# Designing a nanobody against a LuxR-type helix-turn-helix protein

The target is an HTH LuxR-type domain-containing protein from Slackia equolifaciens, possibly just one domain of it. Its binding site spans several helices and nearby loops, and the binder is a 123-residue nanobody.

Target: MPPNDNQQTRSEMDKTASPKDYVDVIGARSEILAEECGLSPREAEIVALIARGRTLKSISEELYISMNTVKTHVSHVYQKCDVHTREELIGLVENTKGV

Starting nanobody: QVQLVETGGGLVQAGGSLRLSCVASGGTISDYIMGWFRQAPGKERDFVAGIYVSDGDTYYQDSVKGRFTISRDNAKNTVYLQMNSLKPEDTAVYYCKATLDINPASIRSSGVWGRGTLVTVSS

Numbering is sequential along each chain and follows no antibody scheme. The site includes target L56, K57, K71, V74, Y78 and R86 in helices, and T55, H84 and T85 in loops.

Every structure here, and every gain or loss in binding, is computed rather than measured. Each round makes swaps in the binder and is compared with the current lead, the best design so far.

## CDR2 and CDR3 against the helices

Round 1. Y52 rests on target K71, and I102 on target L56, V74, S75 and Y78. Do Y52A and I102L tend to improve or spoil binding?

Prediction: they spoil it badly, leaving no reliable pose. Removing a ring and reshaping a hydrophobic contact could each be responsible.

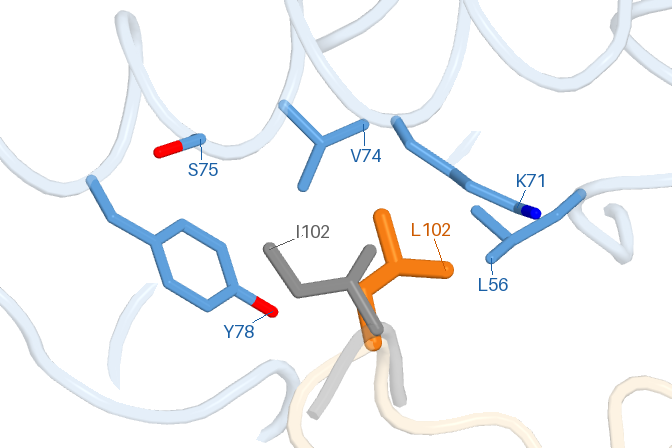
I102L is overlaid on the earlier pose near target L56, V74 and Y78, with the old side chain gray, the new one orange and target residues blue. Each close-up shows one of several predicted models, with close polar atoms joined by dashes; the discussion ignores those that don't recur across predictions.

Round 2. S54 touches target K57. D101 hydrogen-bonds to target Y78 and the R86 backbone, and S110 to target E87. Should S54T, D101A and S110T go forward?

Prediction: no, they severely undermine binding, and the complex becomes uncertain. Alanine cannot make the side-chain hydrogen bonds of D101, a plausible but unisolated cause.

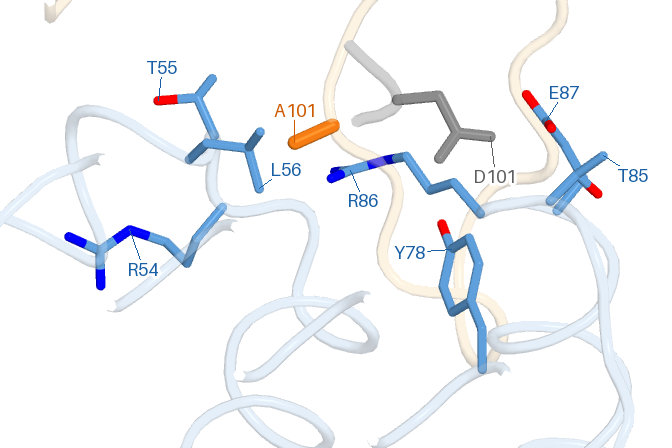
D101A is shown near target Y78, T85 and R86.

Round 3. I107 has no lasting contact with the target. Is binding enhanced by I107V?

Prediction: no, it is essentially unaltered, so the lead stays. Valine makes no steady contact either, which probably explains the indifference.

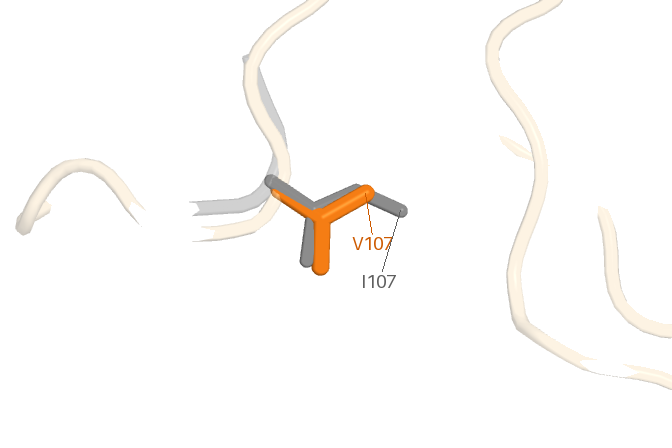
I107V is shown with no target residue close enough to draw.

Round 4. S54 lies against target K57, and I102 against the patch around target V74. How do S54D and I102R affect the bound state?

Prediction: it is greatly destabilised, with no convincing placement. Arginine probably suits this largely nonpolar patch poorly, though S54D may contribute.

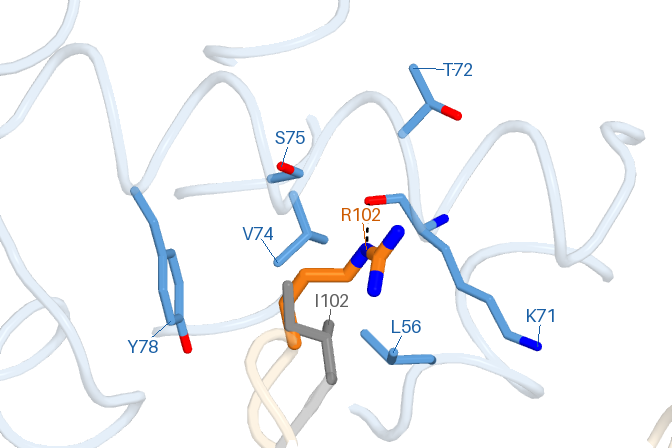
I102R is shown among target L56, K71, V74 and Y78.

Round 5. Y52 meets target K71, and I102 meets target L56 and Y78. Do Y52F and I102R give stronger binding than the current lead?

Prediction: no, binding weakens sharply and no dependable pose emerges. Suspicion falls on the arginine shared with round 4, since phenylalanine keeps the ring.

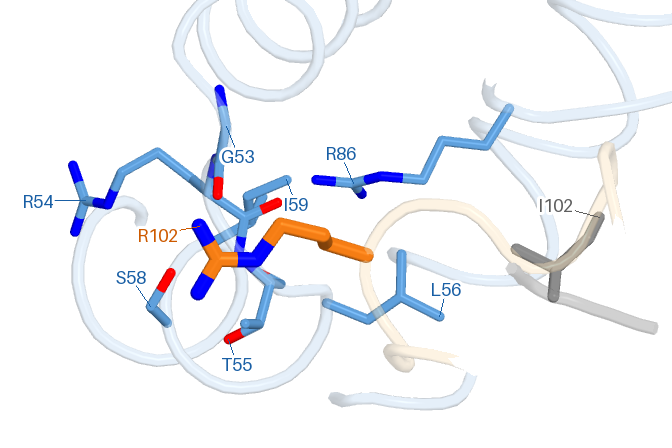
I102R is shown with target T55, L56 and R86.

Round 6. Y52 packs against target K71, D57 forms a salt bridge with it, and Y59 grazes it. How would Y52F, D57E and Y59E change the interaction?

Prediction: they would weaken it greatly, leaving the docking unresolved. Extra negative charge is apparently not enough. The longer glutamate may misplace the salt bridge, or losing Y59 may matter.

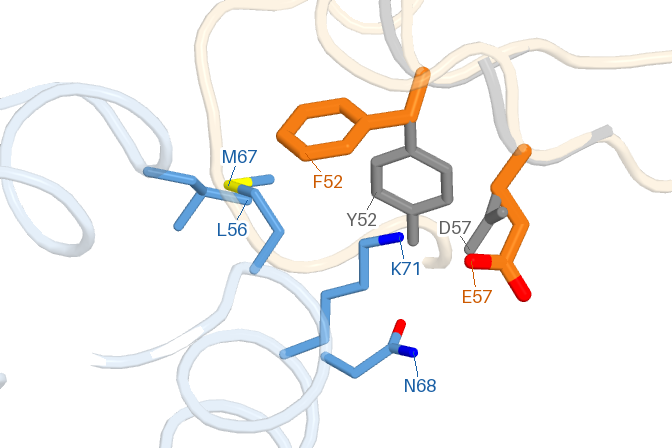
Y52F and D57E are shown near target M67, N68 and K71.

Round 7. I33 makes no steady contact, while Y52 and D57 flank target K71. Do I33L, Y52F and D57Y help or harm binding?

Prediction: they harm it severely, and the pose is unreliable. Tyrosine cannot replace the D57 salt bridge, which may explain the loss.

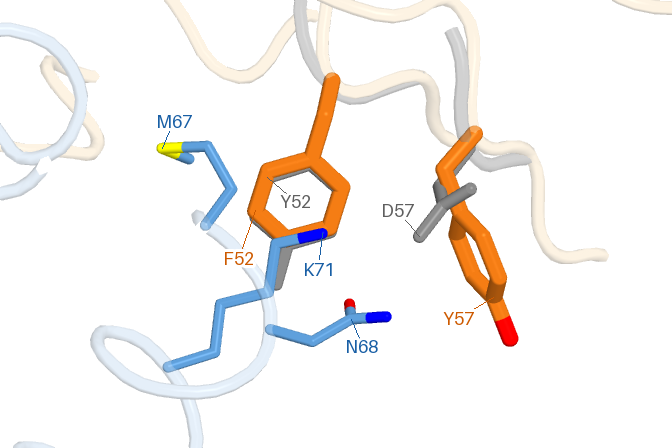
D57Y and Y52F are shown near target M67, N68 and K71.

## CDR1 and the edge of the site

Round 8. S30 brushes target K57, and D31 sits against target T55 and K57. Are S30N and D31N worth keeping?

Prediction: no, they undermine binding. N31 retains T55, but neither new residue holds K57. Removing a negative charge beside that lysine is a likely reason.

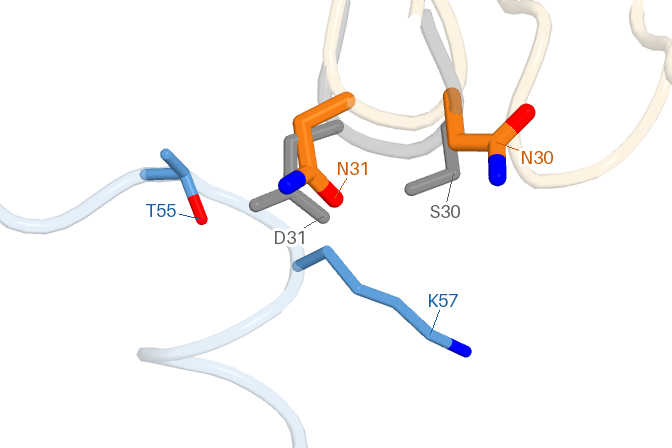
D31N and S30N are shown with target T55 and K57.

Round 9. S30 grazes target K57, I33 has no steady partner, and S110 hydrogen-bonds to target E87. Do S30R, I33R and S110E enhance binding?

Prediction: no, it is much diminished, and the nanobody docks differently. R33 now hydrogen-bonds to target E62 and Y64, while R30 and E110 find no lasting partner. The new contacts apparently cannot compensate for the original arrangement.

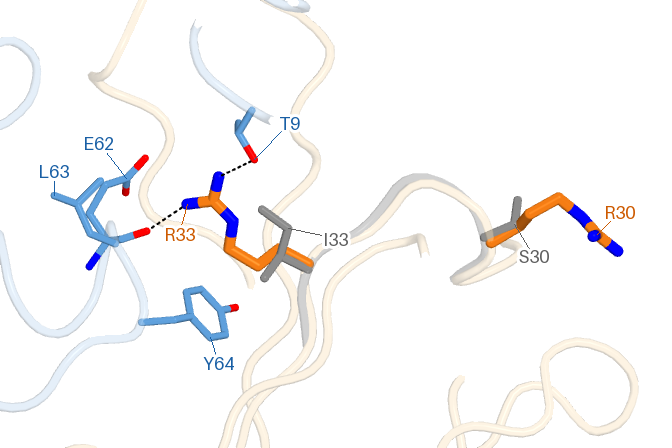
I33R and S30R are shown with target E62, L63 and Y64.

## The centre of CDR3 and the neighbouring CDR2

Round 10. I102 covers target L56, V74, S75 and Y78. What does I102D do to the bound state?

Prediction: it is strongly destabilised, with no trustworthy pose. This lone swap suggests that the patch rejects a charge, which is costly to shield from water.

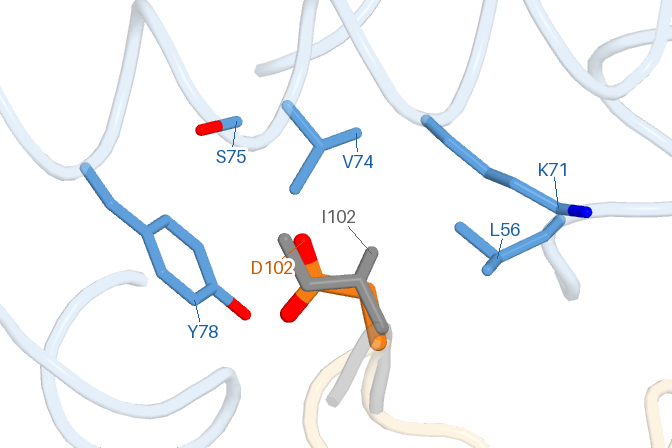
I102D is shown among target L56, V74, S75 and Y78.

Round 11. S30 and S54 lie by target K57, and D101 bonds to target Y78 and R86. Do S30E, S54M and D101F bring stronger binding?

Prediction: no, binding is far weaker and the placement uncertain. Phenylalanine adds bulk and forfeits the aspartate's hydrogen bonds, though the other swaps may share the blame.

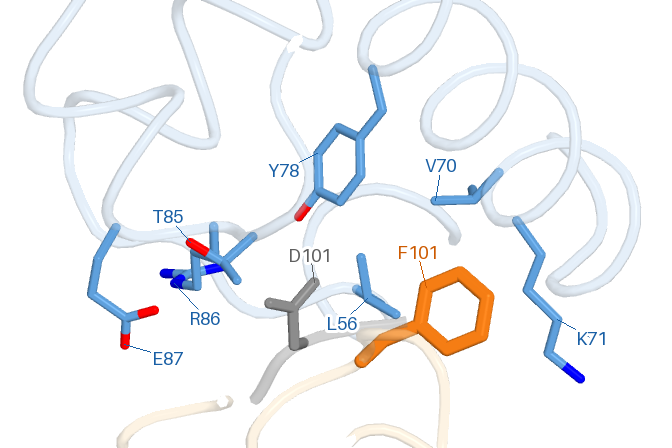
D101F is shown near target Y78, T85 and R86.

Round 12. T99 has no steady contact, and I102 touches target L56, V74, S75 and Y78. How would T99S and I102V change the interaction?

Prediction: they would strengthen it, and this becomes the current lead. V102 keeps L56, V74 and Y78 and trades S75 for K71, while S99 makes no lasting contact. The smaller valine may seat better, but T99S could also help by adjusting the loop.

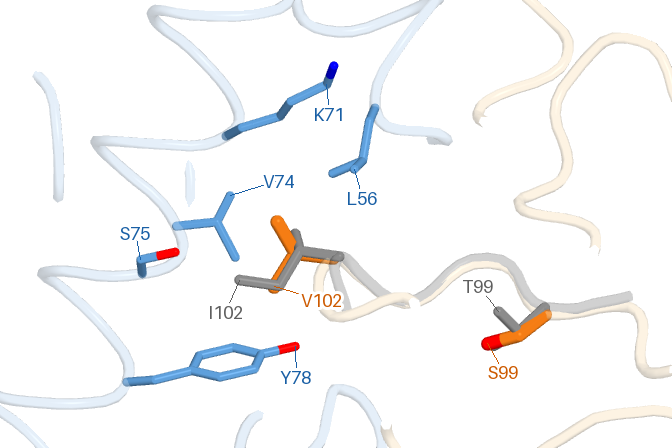
I102V and T99S are shown with target L56, K71, V74 and Y78.

Round 13. D101 hydrogen-bonds to target Y78 and the R86 backbone, despite the like charge of target E87 nearby. Does D101M tend to improve or spoil binding?

Prediction: it spoils it drastically, and no credible pose remains. With nothing else changed, the aspartate's polar contacts appear to outweigh any repulsion.

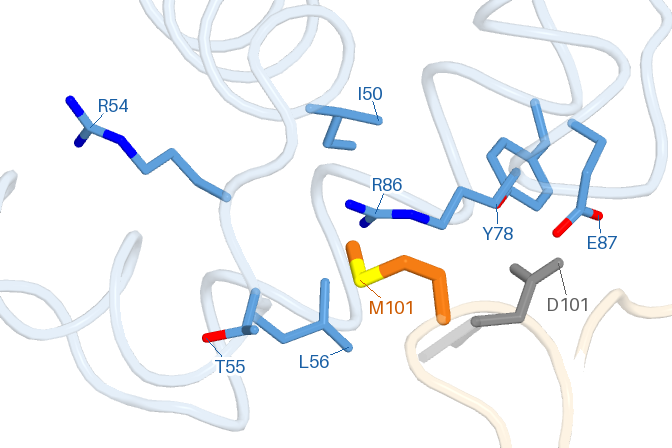
D101M is shown near target Y78, R86 and E87.

Round 14. Y52 and D57 both engage target K71. Should Y52I and D57T be adopted?

Prediction: no, they badly undermine binding and leave the complex ill-defined. Losing both a ring and a salt bridge probably leaves the lysine poorly held.

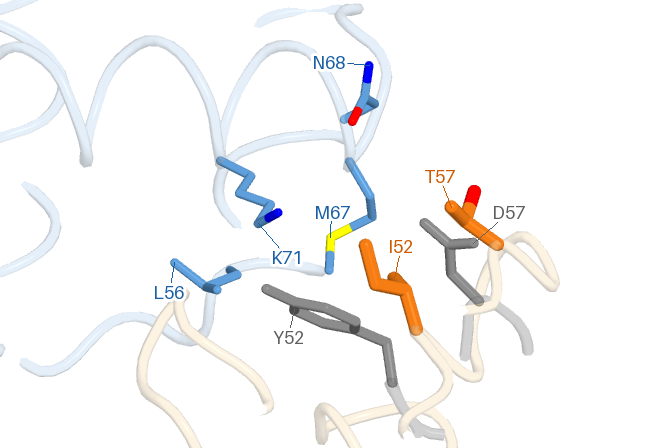
Y52I and D57T are shown near target M67, N68 and K71.

Round 15. D101 bonds to target Y78 and R86, and V102 nestles against target L56, K71, V74 and Y78. Is binding enhanced by D101N and V102I?

Prediction: no, it is greatly diminished, without a reliable pose. Isoleucine is tolerated in the starting design, so D101N is the likelier cause. Even a similarly shaped amide seems unable to replace the carboxylate.

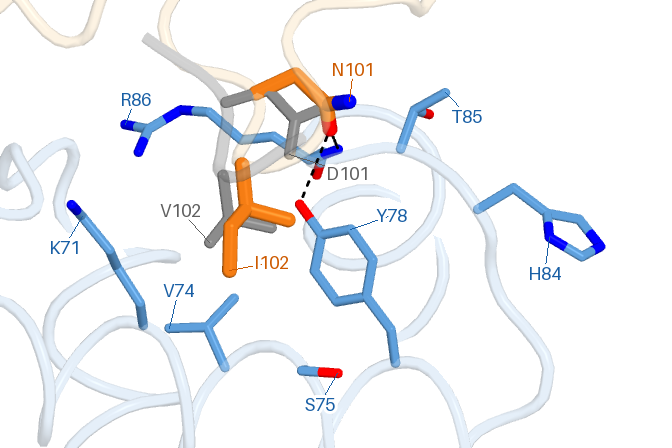
V102I and D101N are shown near target V74, Y78 and R86.

## Around target K71 and the rim

Round 16. Y52 leans on target K71. How does Y52F alone affect the bound state?

Prediction: it is stabilised, and the variant becomes the current lead. F52 keeps the same contact, so the gain has no obvious structural cause, though the ring seems sufficient without its hydroxyl. The losses in rounds 5 to 7 probably come from the accompanying swaps, although the background also differs.

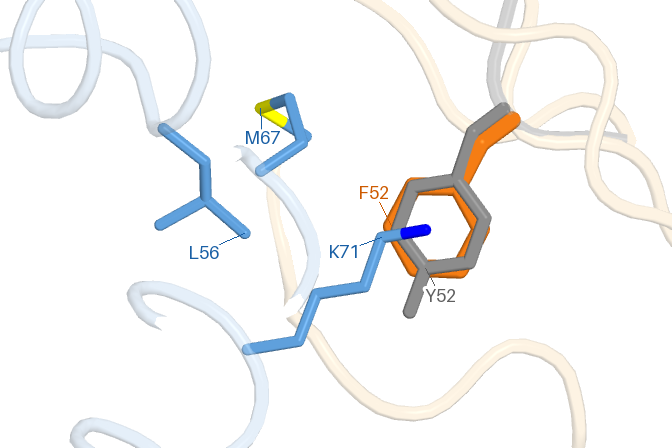
Y52F is shown with target L56, M67 and K71.

Round 17. In the current lead, S30 and I33 make no steady contact, while S110 touches target E87 and bonds to it through the backbone. Do S30D, I33V and S110D give stronger binding?

Prediction: yes, binding is stronger, and all three carry forward. D30 lightly touches target K57, V33 has no steady partner, and D110 keeps the backbone bond despite facing a like charge. Attraction between D30 and K57 may help, but no swap can be credited alone.

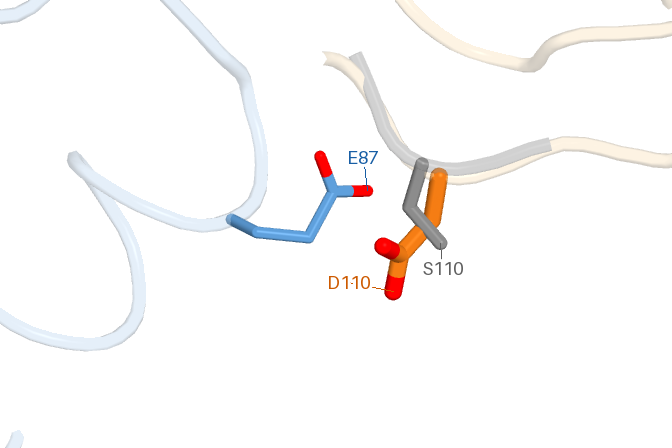
S110D is shown beside target E87.

Round 18. F52 rests on target K71, S106 grazes target T85, and S109 packs against that threonine. How would F52I, S106D and S109A change the interaction?

Prediction: they would weaken it greatly. I52 still meets K71, D106 brushes target H84, and A109 only skims T85. Elsewhere, D31 loses its hydrogen bond to target T55, V102 its contact with target Y78, and R108 its salt bridge to target E88. The whole interface seems to loosen.

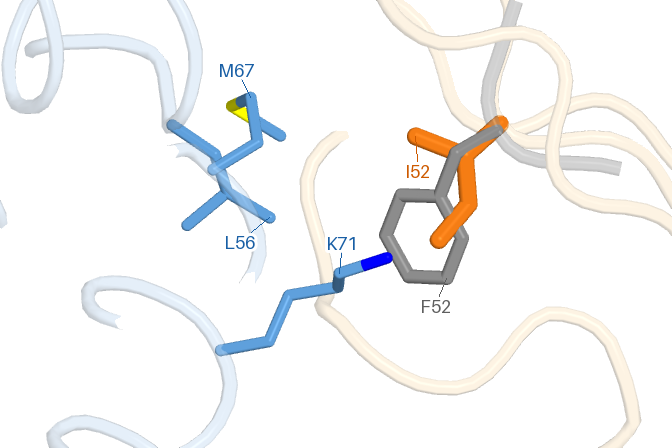
F52I is shown with target L56, M67 and K71.

Round 19. D31 hydrogen-bonds to target T55 and touches target K57, L100 lies on target R86, and S109 on target T85. Do D31T, L100V and S109L improve or spoil binding?

Prediction: they spoil it severely, with no dependable pose. Lost charge at 31, shorter reach at 100 or crowding at 109 could each contribute.

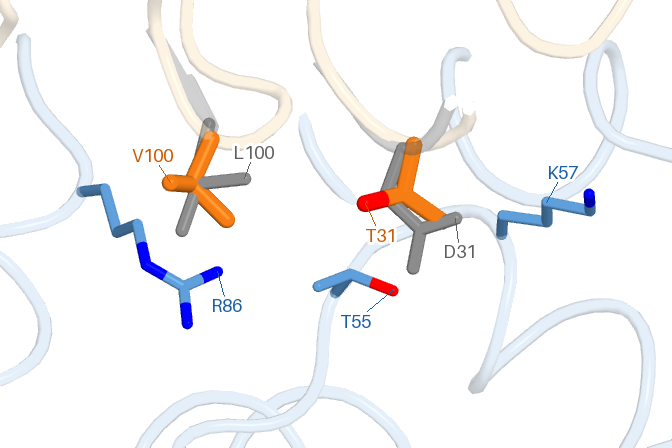
D31T and L100V are shown near target T55, K57 and R86.

## What the target asks of a binder

The best design comes from round 17 and carries S30D, I33V, Y52F, T99S, I102V and S110D. Its interface is confidently modelled, and its predicted binding is far better than that of the starting nanobody.

Final nanobody: QVQLVETGGGLVQAGGSLRLSCVASGGTIDDYVMGWFRQAPGKERDFVAGIFVSDGDTYYQDSVKGRFTISRDNAKNTVYLQMNSLKPEDTAVYYCKASLDVNPASIRSDGVWGRGTLVTVSS

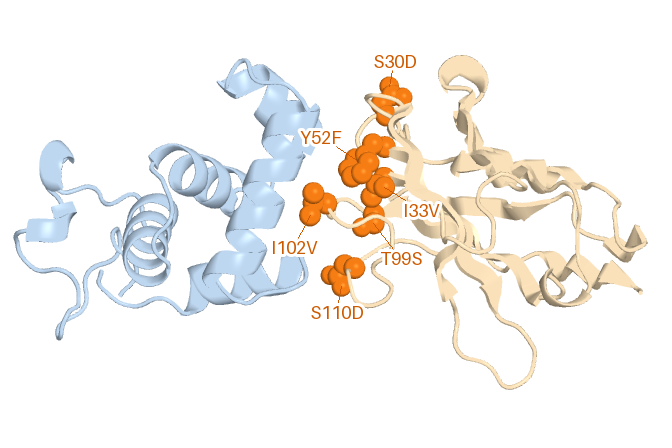
The final complex has the target in pale blue and the binder in pale orange, with side chains that differ from the start as orange spheres.

The predictions favor two anchors in CDR3: aspartate at 101, bonding to target Y78 and the R86 backbone, and a compact hydrophobic residue at 102, with valine in the best design covering target L56, V74 and Y78. At target K71, they favor an aromatic ring at 52, preferably phenylalanine, alongside the D55 and D57 salt bridges.

Around the rim, the favored design places D30, D31 and S54 near target K57, L100 on target R86, S109 on target T85 and R108 opposite target E88. Position 110 bonds to target E87 through its backbone and can accommodate aspartate.

The predictions most clearly disfavor replacing D101 or putting a charge at 102. Removing the ring at 52 or changing D31 or D57 also looks risky, although those swaps appear only in combinations.